User: The target is a carboxymuconolactone decarboxylase family protein from Alloalcanivorax xenomutans: MPRVFSLIHRNPRLFWGWLCFASRLMPWGRLPAPVREKIILRVAWNCRSRYEWAQHLEIALRIGVRDDEIVATTLFEDSIEVEHDRLLMRACDQLLQCKLIDETTWEALSRSYSDKEMIELVMLTGHYEMIAGVLINSGIEVEPAIEDVIQAFFRRLS
The starting 73-residue minibinder is: MTTKEKIEDFVEKAINGEITNLENPEEDLKKIFSEEELEELYKYVRDELFGKYSGGSYTLEEAKEAVYTLLYF

Predicted complex (target, then binder):
Amino acid sequence: MPRVFSLIHRNPRLFWGWLCFASRLMPWGRLPAPVREKIILRVAWNCRSRYEWAQHLEIALRIGVRDDEIVATTLFEDSIEVEHDRLLMRACDQLLQCKLIDETTWEALSRSYSDKEMIELVMLTGHYEMIAGVLINSGIEVEPAIEDVIQAFFRRLS
Amino acid sequence: MTTKEKIEDFVEKAINGEITNLENPEEDLKKIFSEEELEELYKYVRDELFGKYSGGSYTLEEAKEAVYTLLYF
């Protein structure tokens, strides 16, 4: 049960508008669910939001993202073996650091993604950066069931 | 409990994470609500929550999607 909903609902005017908008990015977006979750995991990792990362670790696992794919989202770009994932992580990093995806990266991704999906990719990245700020400043703690998921994940990597 | 009261209570519990043991949104909601009550739930979300707080035009499908997001994500 995600505690983020009760947190944001402390401001009901923002909560209902946010929920309507956010649900269109996740889970009802156009981007393939594995792509979406890899982007969110990278954002959470870069922003150091343990709560956002933990929640999306569970979601990524639930939709079938493999452990090695999840680990790849935590690696330096040059260490990411699968080219498509490397391009996604590069675009995410560029958005977080300078808000501009370079022309080569944009063109490469555009071979796989429509204009609508590219807009969604940019908006998804910025949205989860914004939410990471809310989560970090609230001191929100990871739910016990999600702590169990984290422990199991790292145990599998040992 | 009136239908309206049942719906308001359900939404409050969903926001607070108090609705548990859900496996399938469509099947599980039908255990709680009749078809008519589900339509009233989605109308409540569309009109009384989205409409009141967000100031836009929304569909019943968008309200349904938001309820599913609350329960499962």
Where do they meet?

Reply: On a mostly helical target surface that includes Phe5, Phe15, Trp16, Leu19, Cys20 and Arg24, plus a loop bearing Met26, Pro27 and Trp28. The binder mainly uses helices 1, 3 and 4. All structures and binding effects here are model predictions, so experiments could show otherwise.

User: With that design as the baseline, what is the net effect of S54L?

Reply: Essentially none is predicted. Binder Ser54, in helix 3, hydrogen-bonds to the target's Gly17 backbone. Leucine instead rests against Trp16 and Gly17, perhaps an even trade. The baseline stays.

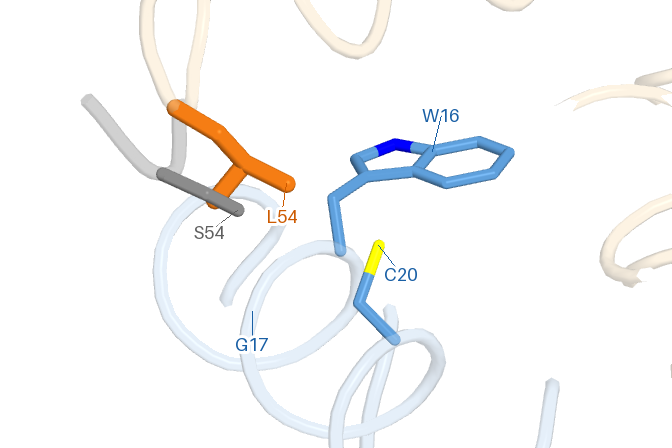
S54L beside target Trp16, Gly17 and Cys20, with the old side chain gray, the new one orange and target residues blue. Here and below, any dashes link polar atoms that lie close in one sampled model; the text goes by what most predictions agree on, which may be fewer bonds.

User: Does V11P with L49Q strengthen or weaken the complex?

Reply: It weakens the modelled complex. Binder Val11 in helix 1 and Leu49 in helix 3 both touch target Trp16. Proline only grazes that ring and may disturb its helix, while glutamine keeps contact but is polar. Either could be responsible.

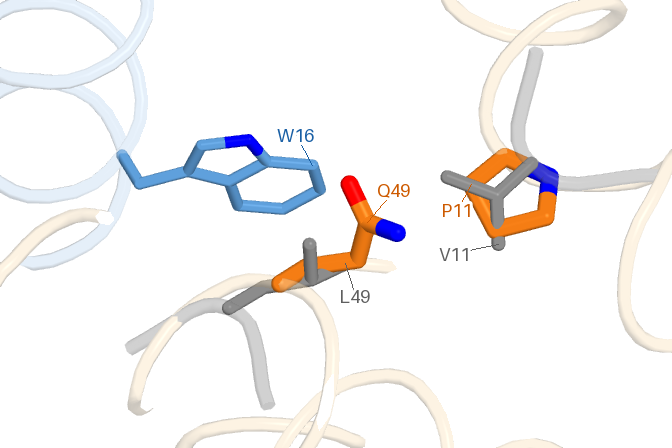
V11P and L49Q around target Trp16.

User: Should I expect I15Q plus E65D to boost binding?

Reply: No, expect a steep decline, with no reliable bound arrangement. In the baseline, binder Ile15 nestles against target His9, Phe15 and Trp16 and makes a backbone hydrogen bond with Ser6. Binder Glu65, in helix 4, contacts target Trp28. This candidate cannot separate the swaps.

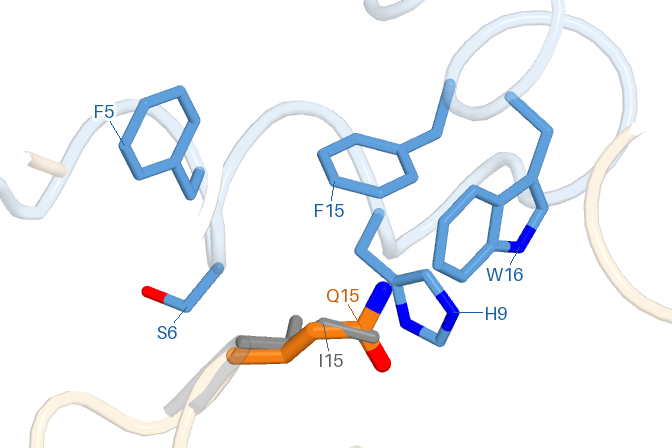
I15Q laid onto the baseline's pose, near target Phe5, Ser6, His9, Phe15 and Trp16.

User: How does I15D alone affect the bound state?

Reply: It is predicted to be greatly destabilised, again without a dependable pose. Aspartate puts a charge where isoleucine meets the target's aromatic rings, and burying it there is probably costly.

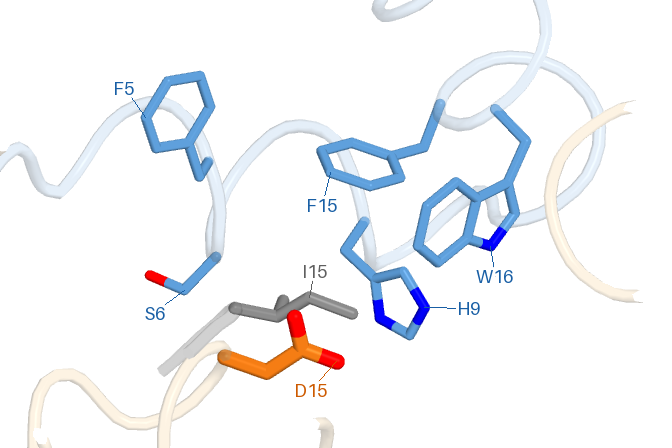
I15D overlaid on the baseline's pose, with target Phe5, Ser6, His9, Phe15 and Trp16.

User: Which way does binding move with Y68W and L70N?

Reply: Sharply downward in the prediction, and the binder finds no convincing placement. In helix 4, its Tyr68 ordinarily lies against target Trp28, and its Leu70 against Phe5 and Leu19. Asparagine seems poorly suited to those greasy neighbours, though the larger tryptophan may contribute.

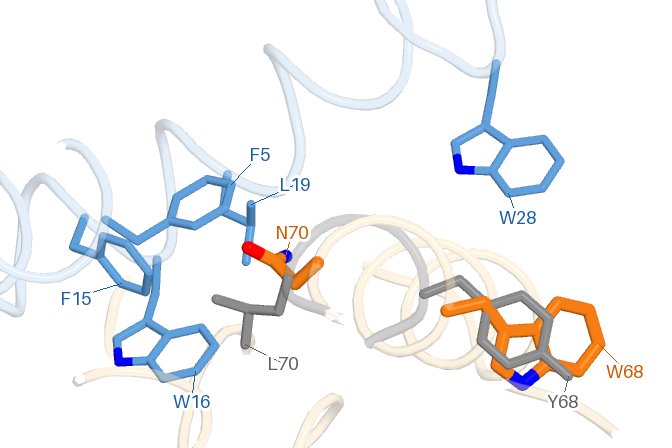
Y68W and L70N laid onto the baseline's pose, near target Phe5, Phe15, Trp16, Leu19 and Trp28.

User: What does L49P do to binding overall?

Reply: The predicted effect is negligible. Proline often disrupts helices, but here it preserves leucine's contact with target Trp16, while the binder's last residues shift their contacts. The starting design remains the baseline.

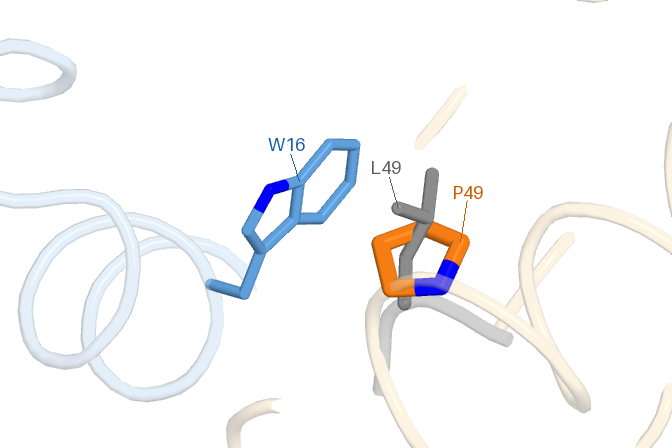
L49P next to target Trp16.

User: Do E65W and F73W together strengthen or weaken the complex?

Reply: They are predicted to weaken it. Binder Trp65 keeps the Trp28 contacts and also leans on target Arg24. At the binder's tip, Phe73 touches target Met26 and Pro27, whereas Trp73 reaches Pro2, Phe5, Met26 and Ile59 and takes over Tyr72's backbone hydrogen bond to target Arg62. Broader contact need not mean a better fit.

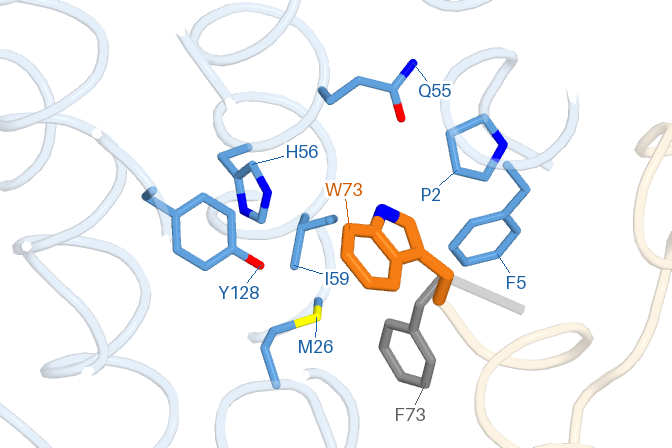
F73W among target Pro2, Phe5, Met26, Gln55, His56, Ile59 and Tyr128.

User: Is a boost likely from Y68I with L70F?

Reply: No, a decline is expected. Binder Ile68 still meets target Trp28, and Phe70 adds Phe15 and Trp16 to leucine's partners, but binder Thr69 loses target Leu19. The bigger ring may nudge helix 4, or Trp28 may prefer an aromatic neighbour.

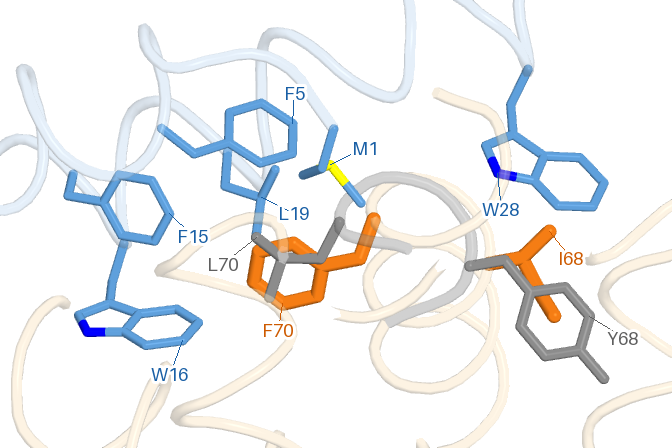
Y68I and L70F with target Met1, Phe5, Phe15, Trp16, Leu19 and Trp28.

User: How would you characterise the impact of Y58P?

Reply: The modelled bound state is destabilised. Binder Tyr58, in the loop before helix 4, covers target Cys20. Proline makes no lasting contact, and binder Ser54 loses its hydrogen bond to target Gly17, suggesting that the loop also shifts.

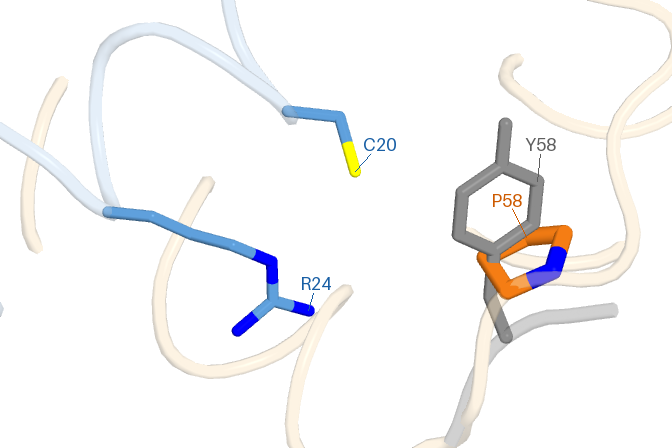
Y58P near target Cys20 and Arg24.

User: In which direction do Y58F and E65R take binding?

Reply: Neither, by the prediction, so the baseline holds. Binder Phe58 still covers target Cys20, suggesting the hydroxyl is dispensable. Binder Arg65 retains glutamate's packing and backbone hydrogen bond with target Trp28, although binder Thr69 loses its own bond to that residue.

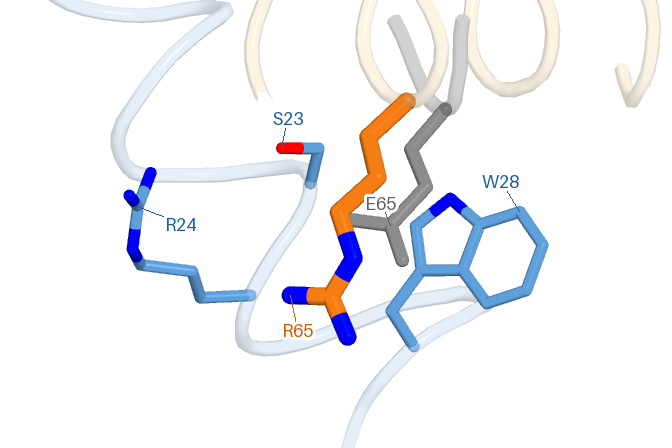
E65R beside target Ser23, Arg24 and Trp28.

User: What is the net effect of E35P with S54T?

Reply: A predicted gain, making this candidate the baseline. Binder position 35, in helix 3, has no steady target contact before or after. Thr54 gives up serine's hydrogen bond and just brushes target Trp16 and Gly17, while binder Glu65 gains a salt bridge to target Arg24. Neither swap can be credited alone.

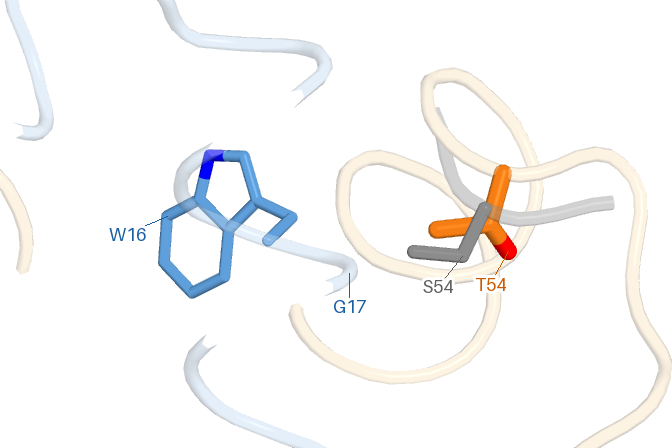
S54T beside target Trp16 and Gly17.

User: Does L49I strengthen or weaken the complex?

Reply: It weakens it greatly in the prediction. Isoleucine touches target Trp16 as leucine does, though binder Ala66 loses target Leu19. With proline tolerated here in the earlier baseline, the contacts do not explain so large a drop.

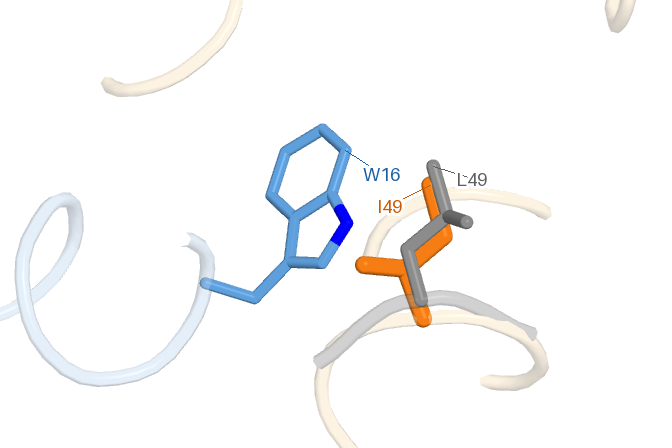
L49I next to target Trp16.

User: Should I expect a boost from L22M plus E62D?

Reply: Yes, one is predicted, and both swaps join the baseline. Binder loop position 22 stays clear of the target. In helix 4, Glu62 has no steady contact in the outgoing baseline, whereas the shorter Asp62 pairs with target Arg24, replacing Glu65's salt bridge. Binder Tyr72 also gains target Met26 and Pro27. The new pairing may help, but its share is unknown.

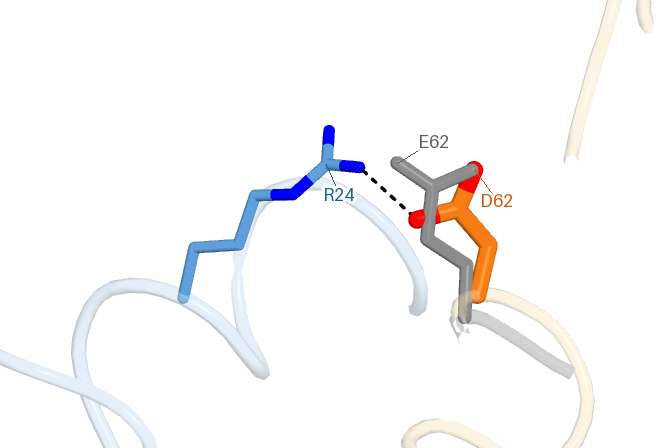
E62D with target Arg24.

User: What does A66D do to the bound state?

Reply: It severely destabilises it in the model, leaving no trustworthy pose. Binder Ala66, in helix 4, sits against target Leu19, where aspartate's extra bulk and charge probably cannot be accommodated.

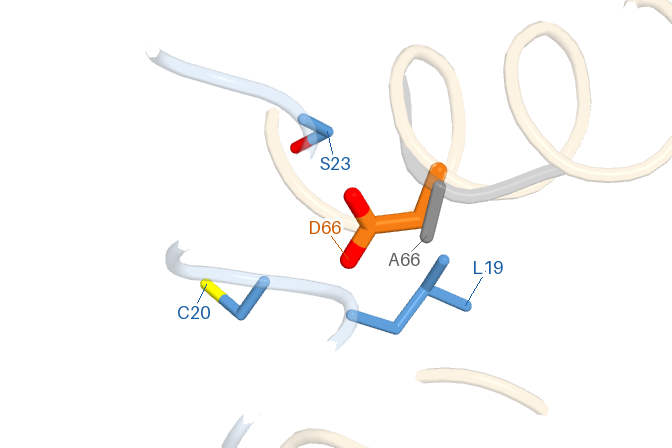
A66D laid onto the baseline's pose, near target Leu19, Cys20 and Ser23.

User: Which way does binding go with I15L and Y72N?

Reply: Far downward, the model predicts, with no well-defined complex. Leucine keeps binder position 15 hydrophobic but changes its shape against target Phe5, His9, Phe15 and Trp16. Asparagine removes the binder's Tyr72 ring from target Met26, Pro27 and Ile59. Either change could matter.

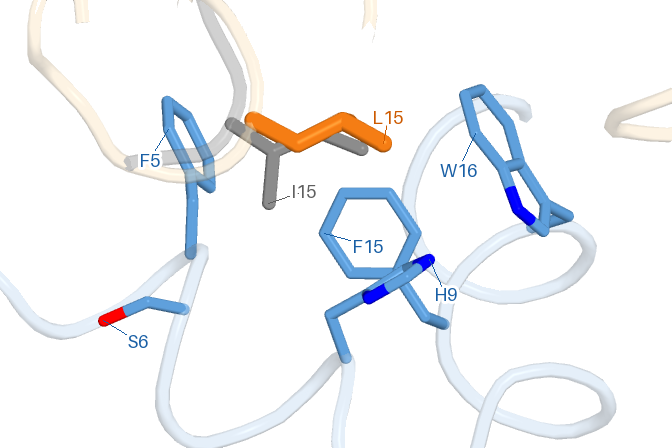
I15L overlaid on the baseline's pose, with target Phe5, Ser6, His9, Phe15 and Trp16.

User: What is the net effect of T54F with E65K?

Reply: A large predicted loss. Binder Phe54 contacts target Gly17 as well as threonine's partner, Trp16. Binder Lys65 keeps its Trp28 contacts but brings positive charge near target Arg24. Repulsion is plausible, yet the candidate with Arg65 holds level, so lysine's placement or phenylalanine's bulk may matter more than charge alone.

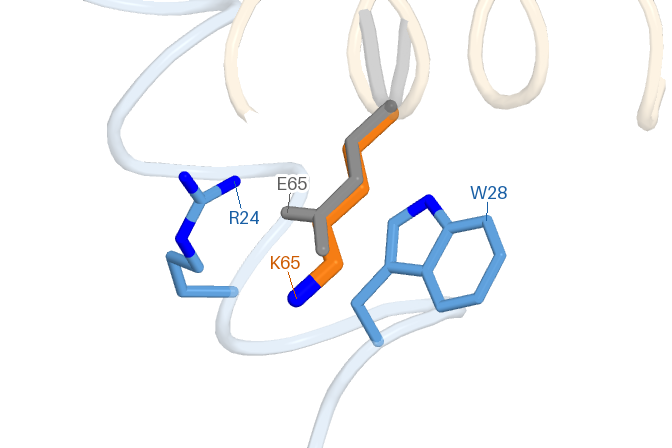
E65K near target Arg24 and Trp28.

User: Does F50M strengthen or weaken the complex?

Reply: It strengthens the predicted complex and becomes the baseline. In binder helix 3, methionine touches the same target residues as phenylalanine, Trp16 and Cys20. Its flexible chain may fit better, though the contacts alone do not show why.

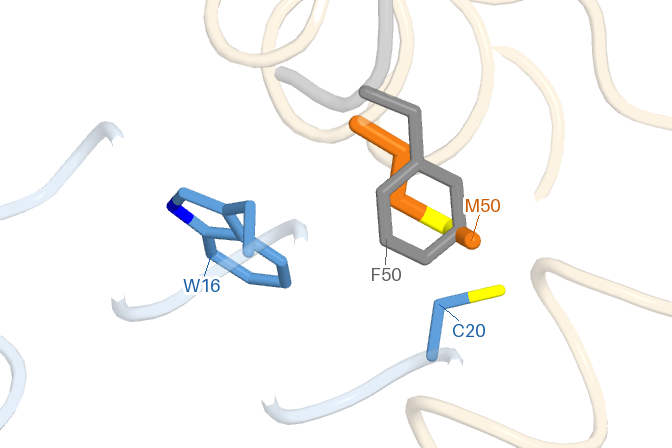
F50M against target Trp16 and Cys20.

User: Which design is best overall?

Reply: The one carrying L22M, E35P, F50M, S54T and E62D. It is predicted to bind far better than the start, with a confidently modelled interface: MTTKEKIEDFVEKAINGEITNMENPEEDLKKIFSPEELEELYKYVRDELMGKYTGGSYTLEDAKEAVYTLLYF

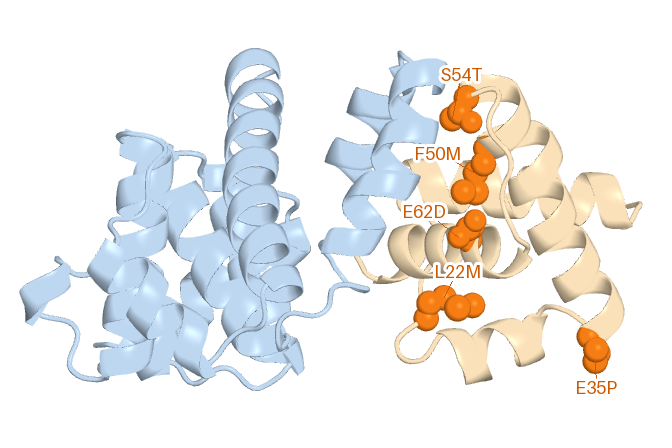
The final complex, with the target pale blue, the binder pale orange and side chains that differ from the start as orange spheres.

User: What does this target want from a binder?

Reply: The predictions favor well-fitted, largely hydrophobic cover around target Trp16, from binder Val11, Ile15, Leu49, Met50 and Tyr53, with Thr54 alongside. They also favor an aromatic ring at binder position 58 over target Cys20, and small Ala66 and aliphatic Leu70 against target Leu19.

The best design meets the target's Met26 to Trp28 stretch with Glu65, Tyr68, Thr69, Tyr72 and Phe73, and offers Asp62 to target Arg24. Support for those choices is less direct, because their swaps come in pairs and Thr69 is never varied.

The clearest things to avoid are aspartate at binder position 15 or 66, isoleucine at 49 and proline at 58. Candidates with larger rings at 54, 70 or 73, or asparagine at 70 or 72, also fare worse in the predictions, though always alongside another swap.